The binder covers a patch of Pseudomonas profilin where β-strands are flanked by helices. Leucine, valine and aromatic side chains make up much of this surface, with polar and charged residues among them.

Target sequence: MNTWQSYVDLNLVGAGLEHAAILGYDGQVWACSAGFAPSLEEITVLHSLFDLPLSALRYGFILDRRKYFTLYVNAHGLLGRRGSRGCVCIKTPEELVIGVYNEELHGSKALKIVETFTDYLRILSF

The starting design is a 64-residue minibinder: MSKIFEFKDKKGNPFYLSVPSDISEDDLATIIDLASGKISADDGSERSAARELDKVIELIRELI

In silico complex, binder last:
């Protein structure tokens, strides 16, 4: 069993996210929930936006062919919204972690789920 | 139409919020929660950070 897939299924989707993915910086999908399929082009553009926060705010981003407009951005995190869905994207030194949430989960909780998980990953690096 | 706010976190790094004029109540609460965990004051004190957060909340509420 893929340990990364267990993280997606239990720590992310199991915590309340509709979809989740853990990606390497080369665009490799280490794990992804069923029915969520961001493309390499979408991931590459998203990764560049962490260095271009004003572009993220102005143009938003696309994942799994859905466009989000950005509500929050810093060097390590993006939060976007489209209709009843939102997307939290957190960059760690080695991974990009993505969580998609719907109207059943508040965005602040979705962010906390992904942040708690990325904090856990930092501990595991030791 | 959106209004963009720039703030500094507790480490002095910038973060940005975009607040559309038609922002939903849920999205507004999310932005306020994000800002509340990140905002610092110039002098670094928690009391001053709480005052800066209150100003941000007040400004955002004036947009809606």
């Amino acid at each position: 069993m893929n340990t990364w897939q267990s993280y997606v299924d239990l720590n992310l989707v199991g915590a309340g996210l509709e979809h989740a993915a853990i990606l390497g910086y080369d665009g490799q999908v280490w794990a992804c929930s069923a029915g969520f399929a961001p493309s390499l082009e979408e991931i590459t553009v998203l990764h560049s936006l962490f260095d271009l926060p004003l572009s993220a705010l102005r143009y938003g981003f696309i994942l799994d062919r859905r466009k989000y407009f950005t509500l929050y951005v810093n060097a390590h995190g993006l939060l976007g919204r489209r209709g009843s869905r939102g997307c939290v994207c957190i960059k760690t030194p080695e991974e990009l972690v993505i969580g998609v949430y719907n109207e059943e989960l508040h965005g602040s909780k979705a962010l906390k789920i992904v942040e708690t998980f990325t904090d856990y990953l930092r501990i595991l690096s030791f | 139409m959106s209004k963009i706010f720039e703030f500094k976190d507790k480490k002095g790094n910038p973060f940005y919020l975009s607040v559309p004029s038609d922002i939903s109540e849920d999205d507004l609460a999310t932005i306020i929660d994000l800002a509340s965990g990140k905002i610092s004051a110039d002098d670094g004190s928690e009391r001053s950070a709480a005052r800066e957060l209150d100003k941000v909340i007040e400004l955002i509420r004036e947009l809606i």

All structures and outcomes described here are computational predictions, and none has been checked by experiment. Each mutant carries replacements in the binder and is compared with the current lead, the best design up to that point.

## Leu34 to Gln

Leu34, in the binder's first helix, becomes Gln. The starting design cannot be placed reliably on the target, so the leucine has no assignable partners. The replacement is predicted to impair binding and is dropped. The mutant's placement is also uncertain, leaving no contacts to explain the difference.

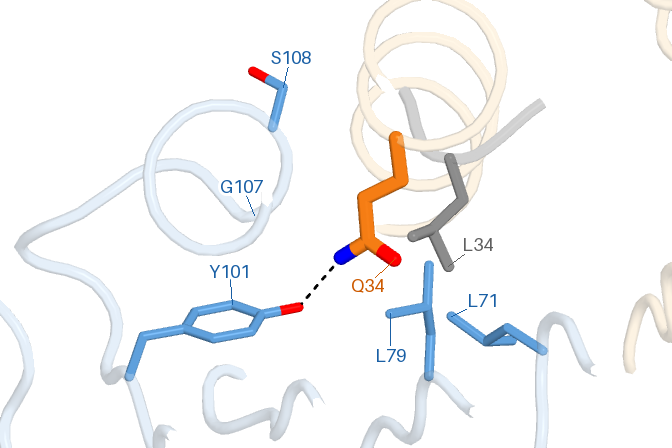
Leu34 (gray) to Gln (orange), with the old binder laid onto the new pose and target Leu71, Leu79, Tyr101 and Ser108 in blue. Each close-up shows one of several predicted models, with close polar atoms joined by dashes; the discussion ignores those that don't recur across predictions.

## Ser18 to Ala

Ser18, in the second strand and likewise without defined partners, becomes Ala. The modelled interface improves, and this mutant becomes the current lead. The binder now takes a definite position, with Ala18 against target Leu57 and its backbone hydrogen-bonded to that of target Leu71. A small nonpolar side chain probably suits this spot, where a serine hydroxyl would be costly to bury.

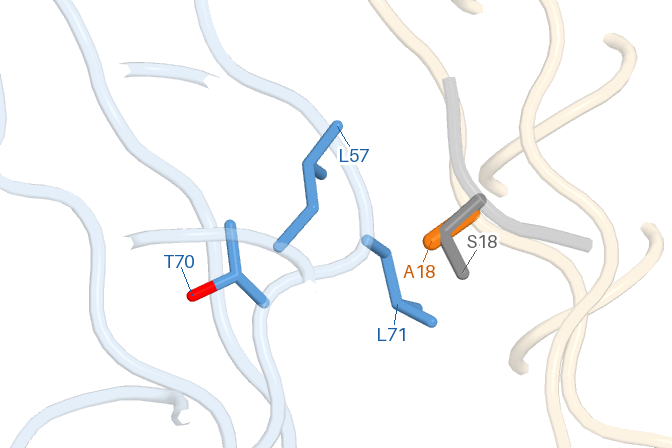
Ser18 to Ala, with target Leu57, Thr70 and Leu71.

## Ile4 to Arg and Leu34 to Phe

Ile4, which rests on target Leu57 from the first strand, becomes Arg. Leu34, nestled among target Tyr72, Leu79, Ser108 and Leu111, becomes Phe. The pair is predicted to be very harmful, and no reliable binding mode remains. A charge beside leucine or a ring too bulky for its site could be responsible.

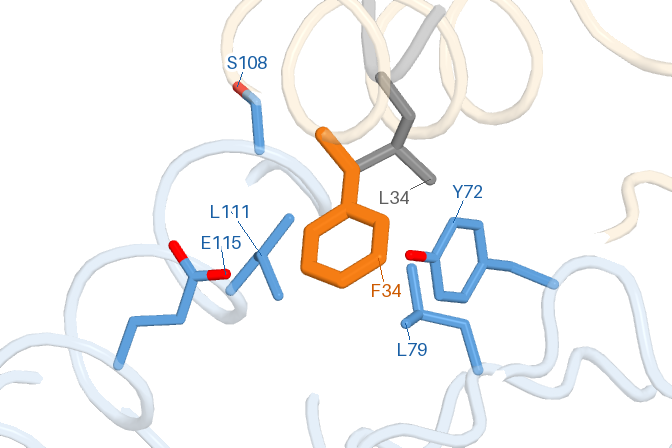
Leu34 to Phe, with target Tyr72, Leu79, Ser108 and Leu111.

## Ala18 to Val and Asp27 to Arg

Ala18, which contacts target Leu57 and Leu71, becomes Val. Asp27 of the first helix, which lies against target Leu71 and forms a salt bridge with target Arg81, becomes Arg. The modelled interface deteriorates sharply, leaving the binder's position unresolved. Repulsion between the arginines is plausible, although valine may also crowd the paired strands.

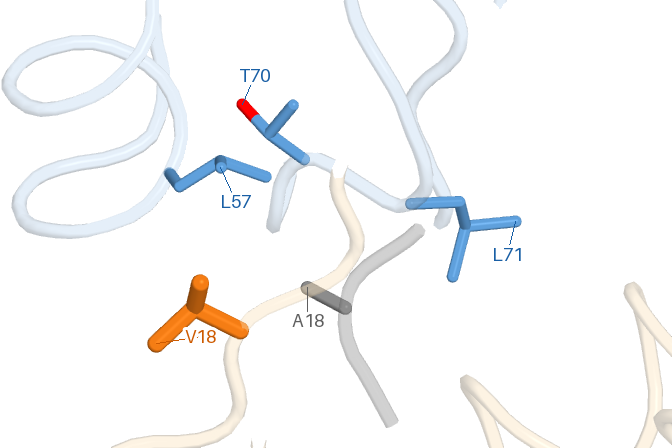
Ala18 to Val, with target Leu57, Thr70 and Leu71.

## Asp27 to Asn

Asp27, the salt-bridge partner of target Arg81, is now replaced alone, by Asn. This is predicted to impair binding severely, and the binder no longer docks convincingly. Because asparagine keeps roughly the same shape but is neutral, the negative charge appears to be what matters.

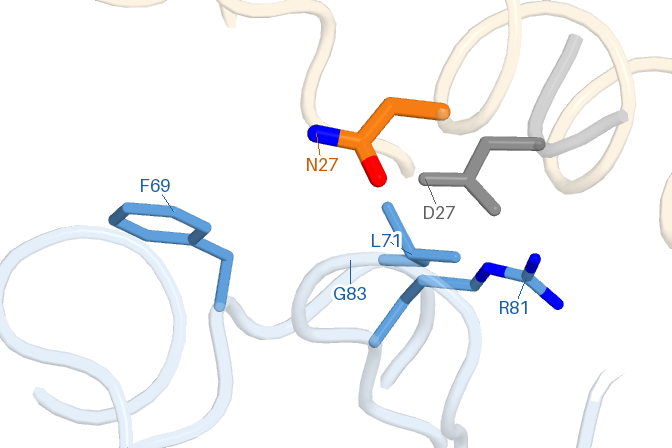
Asp27 to Asn, with target Phe69, Leu71 and Arg81.

## Tyr16 to Phe and Asp27 to Gly

Tyr16 of the second strand, which touches target Pro53, Leu57 and Val73 and pairs with the Val73 backbone, becomes Phe. Asp27, opposite target Arg81, becomes Gly. The modelled interface deteriorates greatly, with no dependable placement. Losing the salt bridge could suffice, as the Asn mutant suggests, so the value of the tyrosine hydroxyl remains unknown.

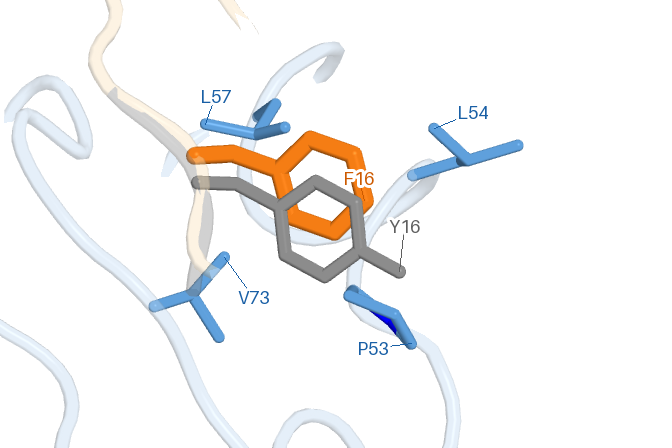
Tyr16 to Phe, with target Pro53, Leu54, Leu57 and Val73.

## Thr30 to His and Lys38 to Leu

In the first helix, Thr30 becomes His and Lys38 becomes Leu. The threonine grazes target Leu79 and Gly107, while the lysine lies along target Tyr72 and forms a salt bridge with target Glu115. Together the replacements are predicted to be very harmful, and the complex loses its defined arrangement. Either the lost charge pair or the added ring might account for this.

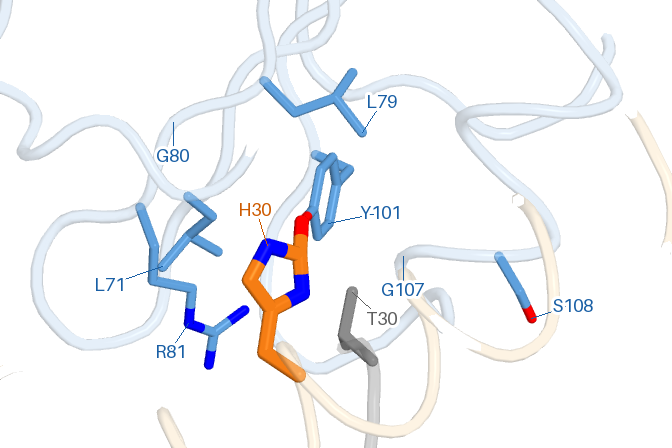
Thr30 to His, with target Leu71, Leu79, Arg81, Tyr101 and Gly107.

## Thr30 to His

Thr30, in light contact with target Leu79 and Gly107, becomes His while Lys38 is retained. The modelled interface again deteriorates sharply, and the binder has no settled position. Histidine is thus damaging by itself, probably because there is little room for a ring. A lightly touching residue is not necessarily free to grow.

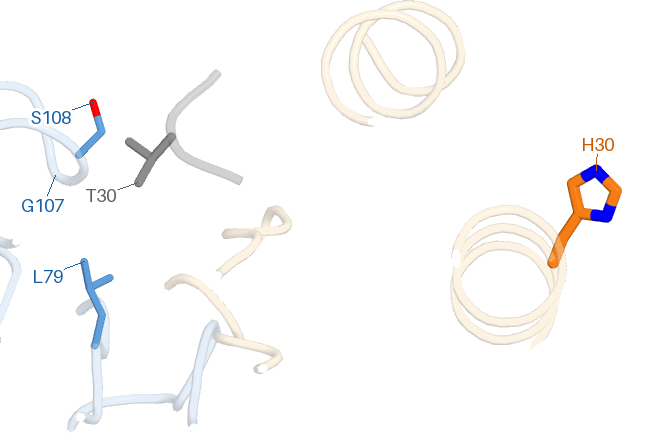
Thr30 to His, laid onto the earlier design's pose, with target Leu79, Gly107 and Ser108.

## Ala29 to Ser and Leu63 to Ala

Ala29 in the first helix becomes Ser, and Leu63 in the second becomes Ala. Neither original residue contacts the target consistently. The pair is predicted to improve binding, and both are carried forward. Ser29 hydrogen-bonds to His106 in a target loop, whereas Ala63 finds no partner. The new bond is the likelier cause, though neither replacement is tested alone.

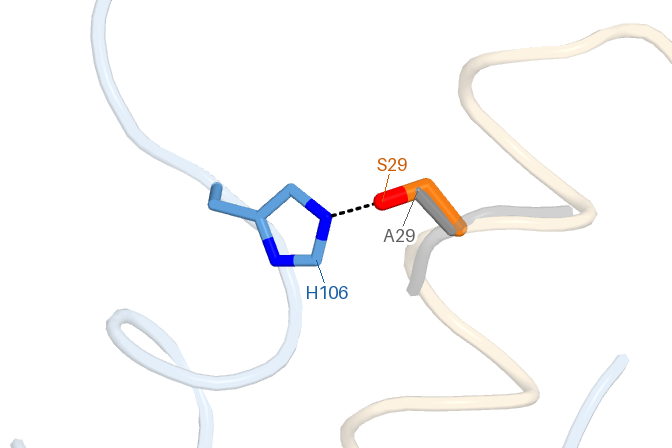
Ala29 to Ser, with target His106.

## Leu34 to Val

Leu34, which in the current lead sits against target Tyr72, Ser108 and Leu111, becomes Val. The replacement is predicted to be highly harmful, and no trustworthy docking emerges. Valine is still hydrophobic but is one carbon smaller, and probably cannot reach far enough to fill the site.

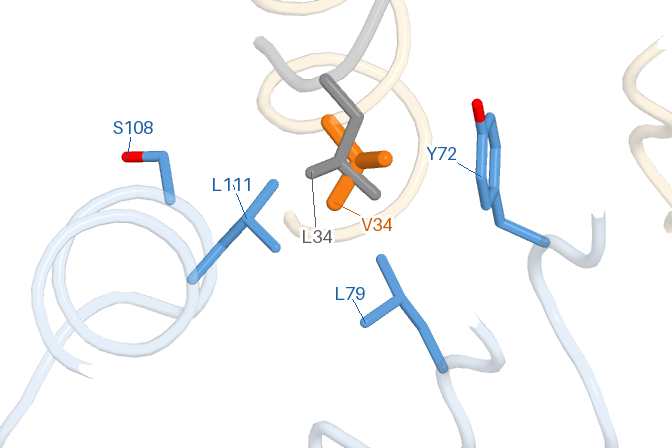
Leu34 to Val, with target Tyr72, Leu79, Ser108 and Leu111.

## Pro14 to Arg and Phe15 to Tyr

In the second strand, Pro14, which brushes target Asn74, becomes Arg, and Phe15, which leans on target Tyr72, becomes Tyr. The modelled interface deteriorates severely, and the binder's placement becomes uncertain. Proline may help shape the strand, or the added hydroxyl may fit poorly, but the effects cannot be separated.

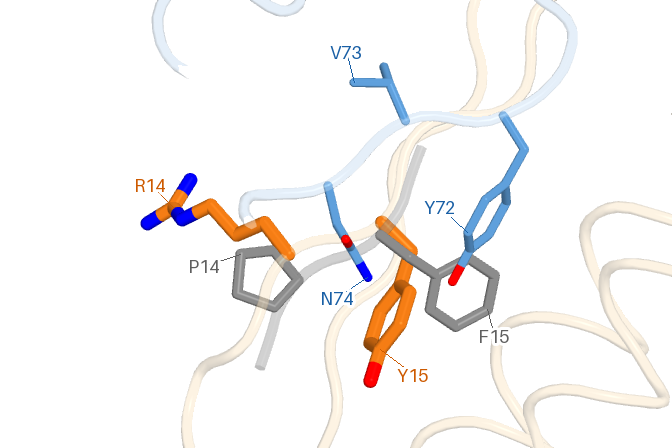
Pro14 to Arg and Phe15 to Tyr, with target Tyr72, Val73 and Asn74.

## Leu34 to Ile

Leu34, still against target Tyr72, Ser108 and Leu111, becomes its isomer Ile. This is predicted to be helpful, and the mutant becomes the current lead. Ile34 keeps the same partners, while the binder's neighbouring Asp33 now touches and hydrogen-bonds to target Ser108. Different branching at the same volume may let the helix settle more favourably.

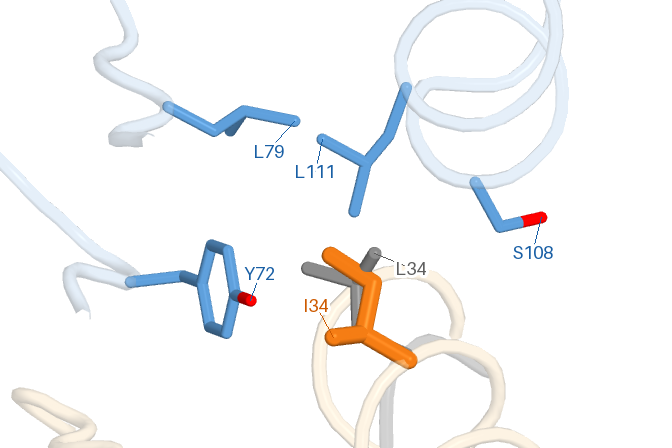
Leu34 to Ile, with target Tyr72, Leu79, Ser108 and Leu111.

## Gly37 to Met and Ser40 to Leu

Gly37 in the first helix becomes Met, and Ser40 in the following loop becomes Leu. Neither has a regular partner on the target beforehand. The modelled interface improves, and both replacements are kept. Met37 reaches target Ser108, Leu111 and Lys112, and the binder's Lys38 gains a hydrogen bond to target Tyr72. Leu40 makes no lasting contact. Methionine plausibly extends the hydrophobic face and favours the helix more than glycine does, although a contribution from Leu40 cannot be excluded.

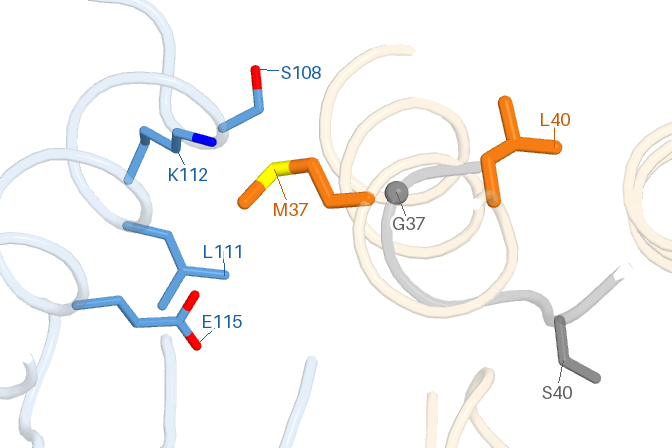
Gly37 to Met and Ser40 to Leu, with target Ser108, Leu111, Lys112 and Glu115.

## Ala18 to Thr and Ile34 to Trp

Ala18, now touching target Phe69 and still paired with the target Leu71 backbone, becomes Thr. Ile34, now against target Tyr72 and Leu111, becomes Trp. The combination is predicted to impair binding greatly.

Thr18 keeps the backbone bond and meets target Leu57 and Leu71. Trp34 adds target Gly77, Leu78, Leu79 and Ile90 to its partners and hydrogen-bonds to target Glu115. Despite further gains elsewhere, binder Asp33 and Met37 lose their packing against target Ser108 and Lys112 respectively, and Lys38 loses its hydrogen bond to target Tyr72. The large indole may displace the helix, though threonine could share the blame.

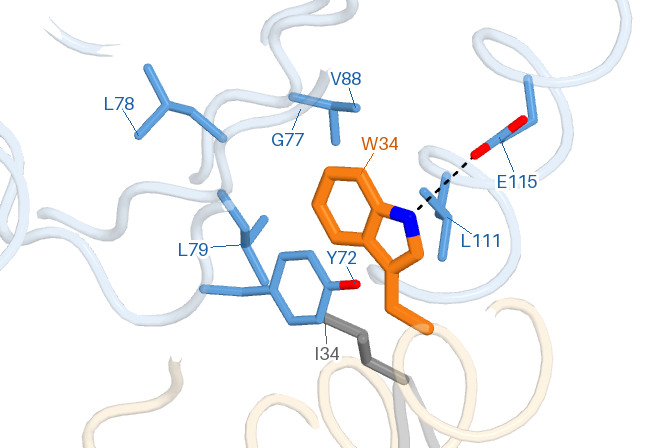
Ile34 to Trp, with target Tyr72, Gly77, Leu78, Leu79, Leu111 and Glu115.

## Ser29 to Gln and Ile31 to Met

In the first helix, Ser29, hydrogen-bonded to target His106, becomes Gln, and Ile31, resting on target Leu71, becomes Met. The modelled interface deteriorates. Met31 retains its partner, but Gln29 loses the bond, perhaps because it is too long. Packing shifts elsewhere, with gains and losses, and binder Asp33 no longer hydrogen-bonds to target Ser108. The missing polar contacts may explain the result, but either replacement could contribute.

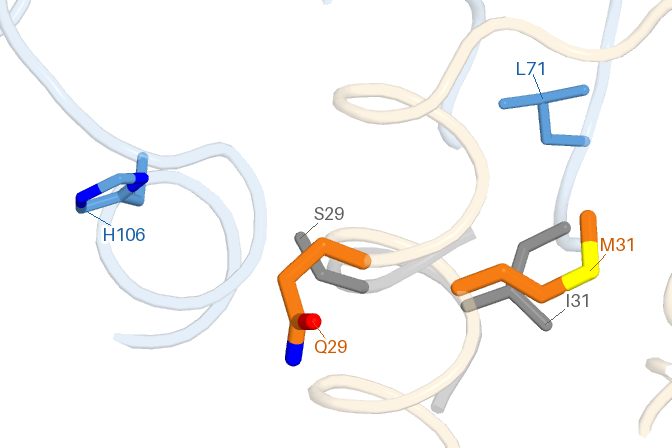
Ser29 to Gln and Ile31 to Met, with target Leu71 and His106.

## Phe15 to Glu and Tyr16 to Lys

Phe15, against target Tyr72, becomes Glu, and Tyr16, against target Pro53, Leu57 and Val73, becomes Lys. These replacements are predicted to be very harmful. Glu15 still touches target Tyr72 and hydrogen-bonds to it, while Lys16 keeps the backbone pairing and lies on target Leu54 and Leu57. In the binder's helix, Thr30 parts from target Leu79 and Asp33 from target Ser108. Charged side chains probably cover this nonpolar patch less favourably than aromatic rings do.

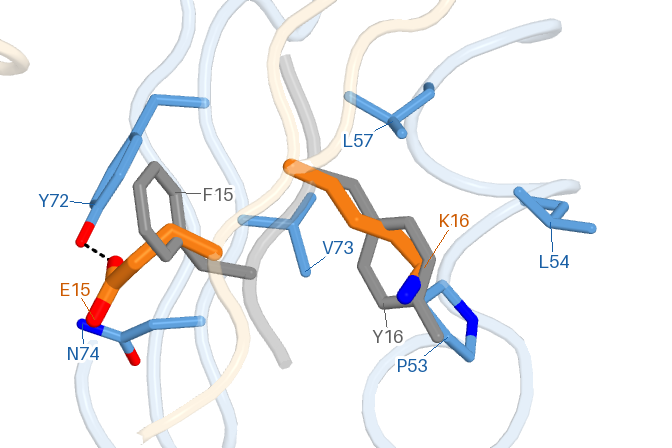
Phe15 to Glu and Tyr16 to Lys, with target Pro53, Leu54, Leu57, Tyr72 and Val73.

## What the predictions favour

The best design carries Ser18 to Ala, Ala29 to Ser, Leu34 to Ile, Gly37 to Met, Ser40 to Leu and Leu63 to Ala. Its modelled interface is well defined and greatly improved over the start.

Final sequence: MSKIFEFKDKKGNPFYLAVPSDISEDDLSTIIDIASMKILADDGSERSAARELDKVIELIREAI

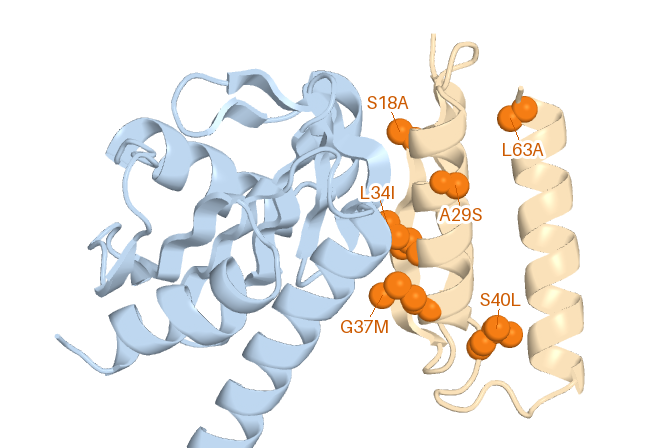
The final complex, with the target pale blue, the binder pale orange and side chains that differ from the start as orange spheres.

The predictions favour a binder that meets this profilin with both a strand and a helix. The strand pairs through the backbones of residues 16 and 18 with target Val73 and Leu71. It fares best with a small nonpolar alanine at 18 and with aromatic rings at 15 and 16, covering target Tyr72 and the patch around target Leu57.

Along the helix, the preferred features are a negative charge at 27 facing target Arg81, a compact residue at 30, and a leucine-sized aliphatic side chain at 34, with isoleucine the best of those tried. Less direct evidence supports short polar residues at 29 and 33 for target His106 and Ser108, methionine at 37 over target Leu111, and lysine at 38 opposite target Glu115.

The clearest things to avoid, according to single replacements, are a neutral residue at 27, histidine at 30, serine at 18, and a smaller or polar side chain at 34. Aromatic rings at 34 and charges at 4, 15 and 16 also appear unfavourable, although each is seen only alongside another replacement.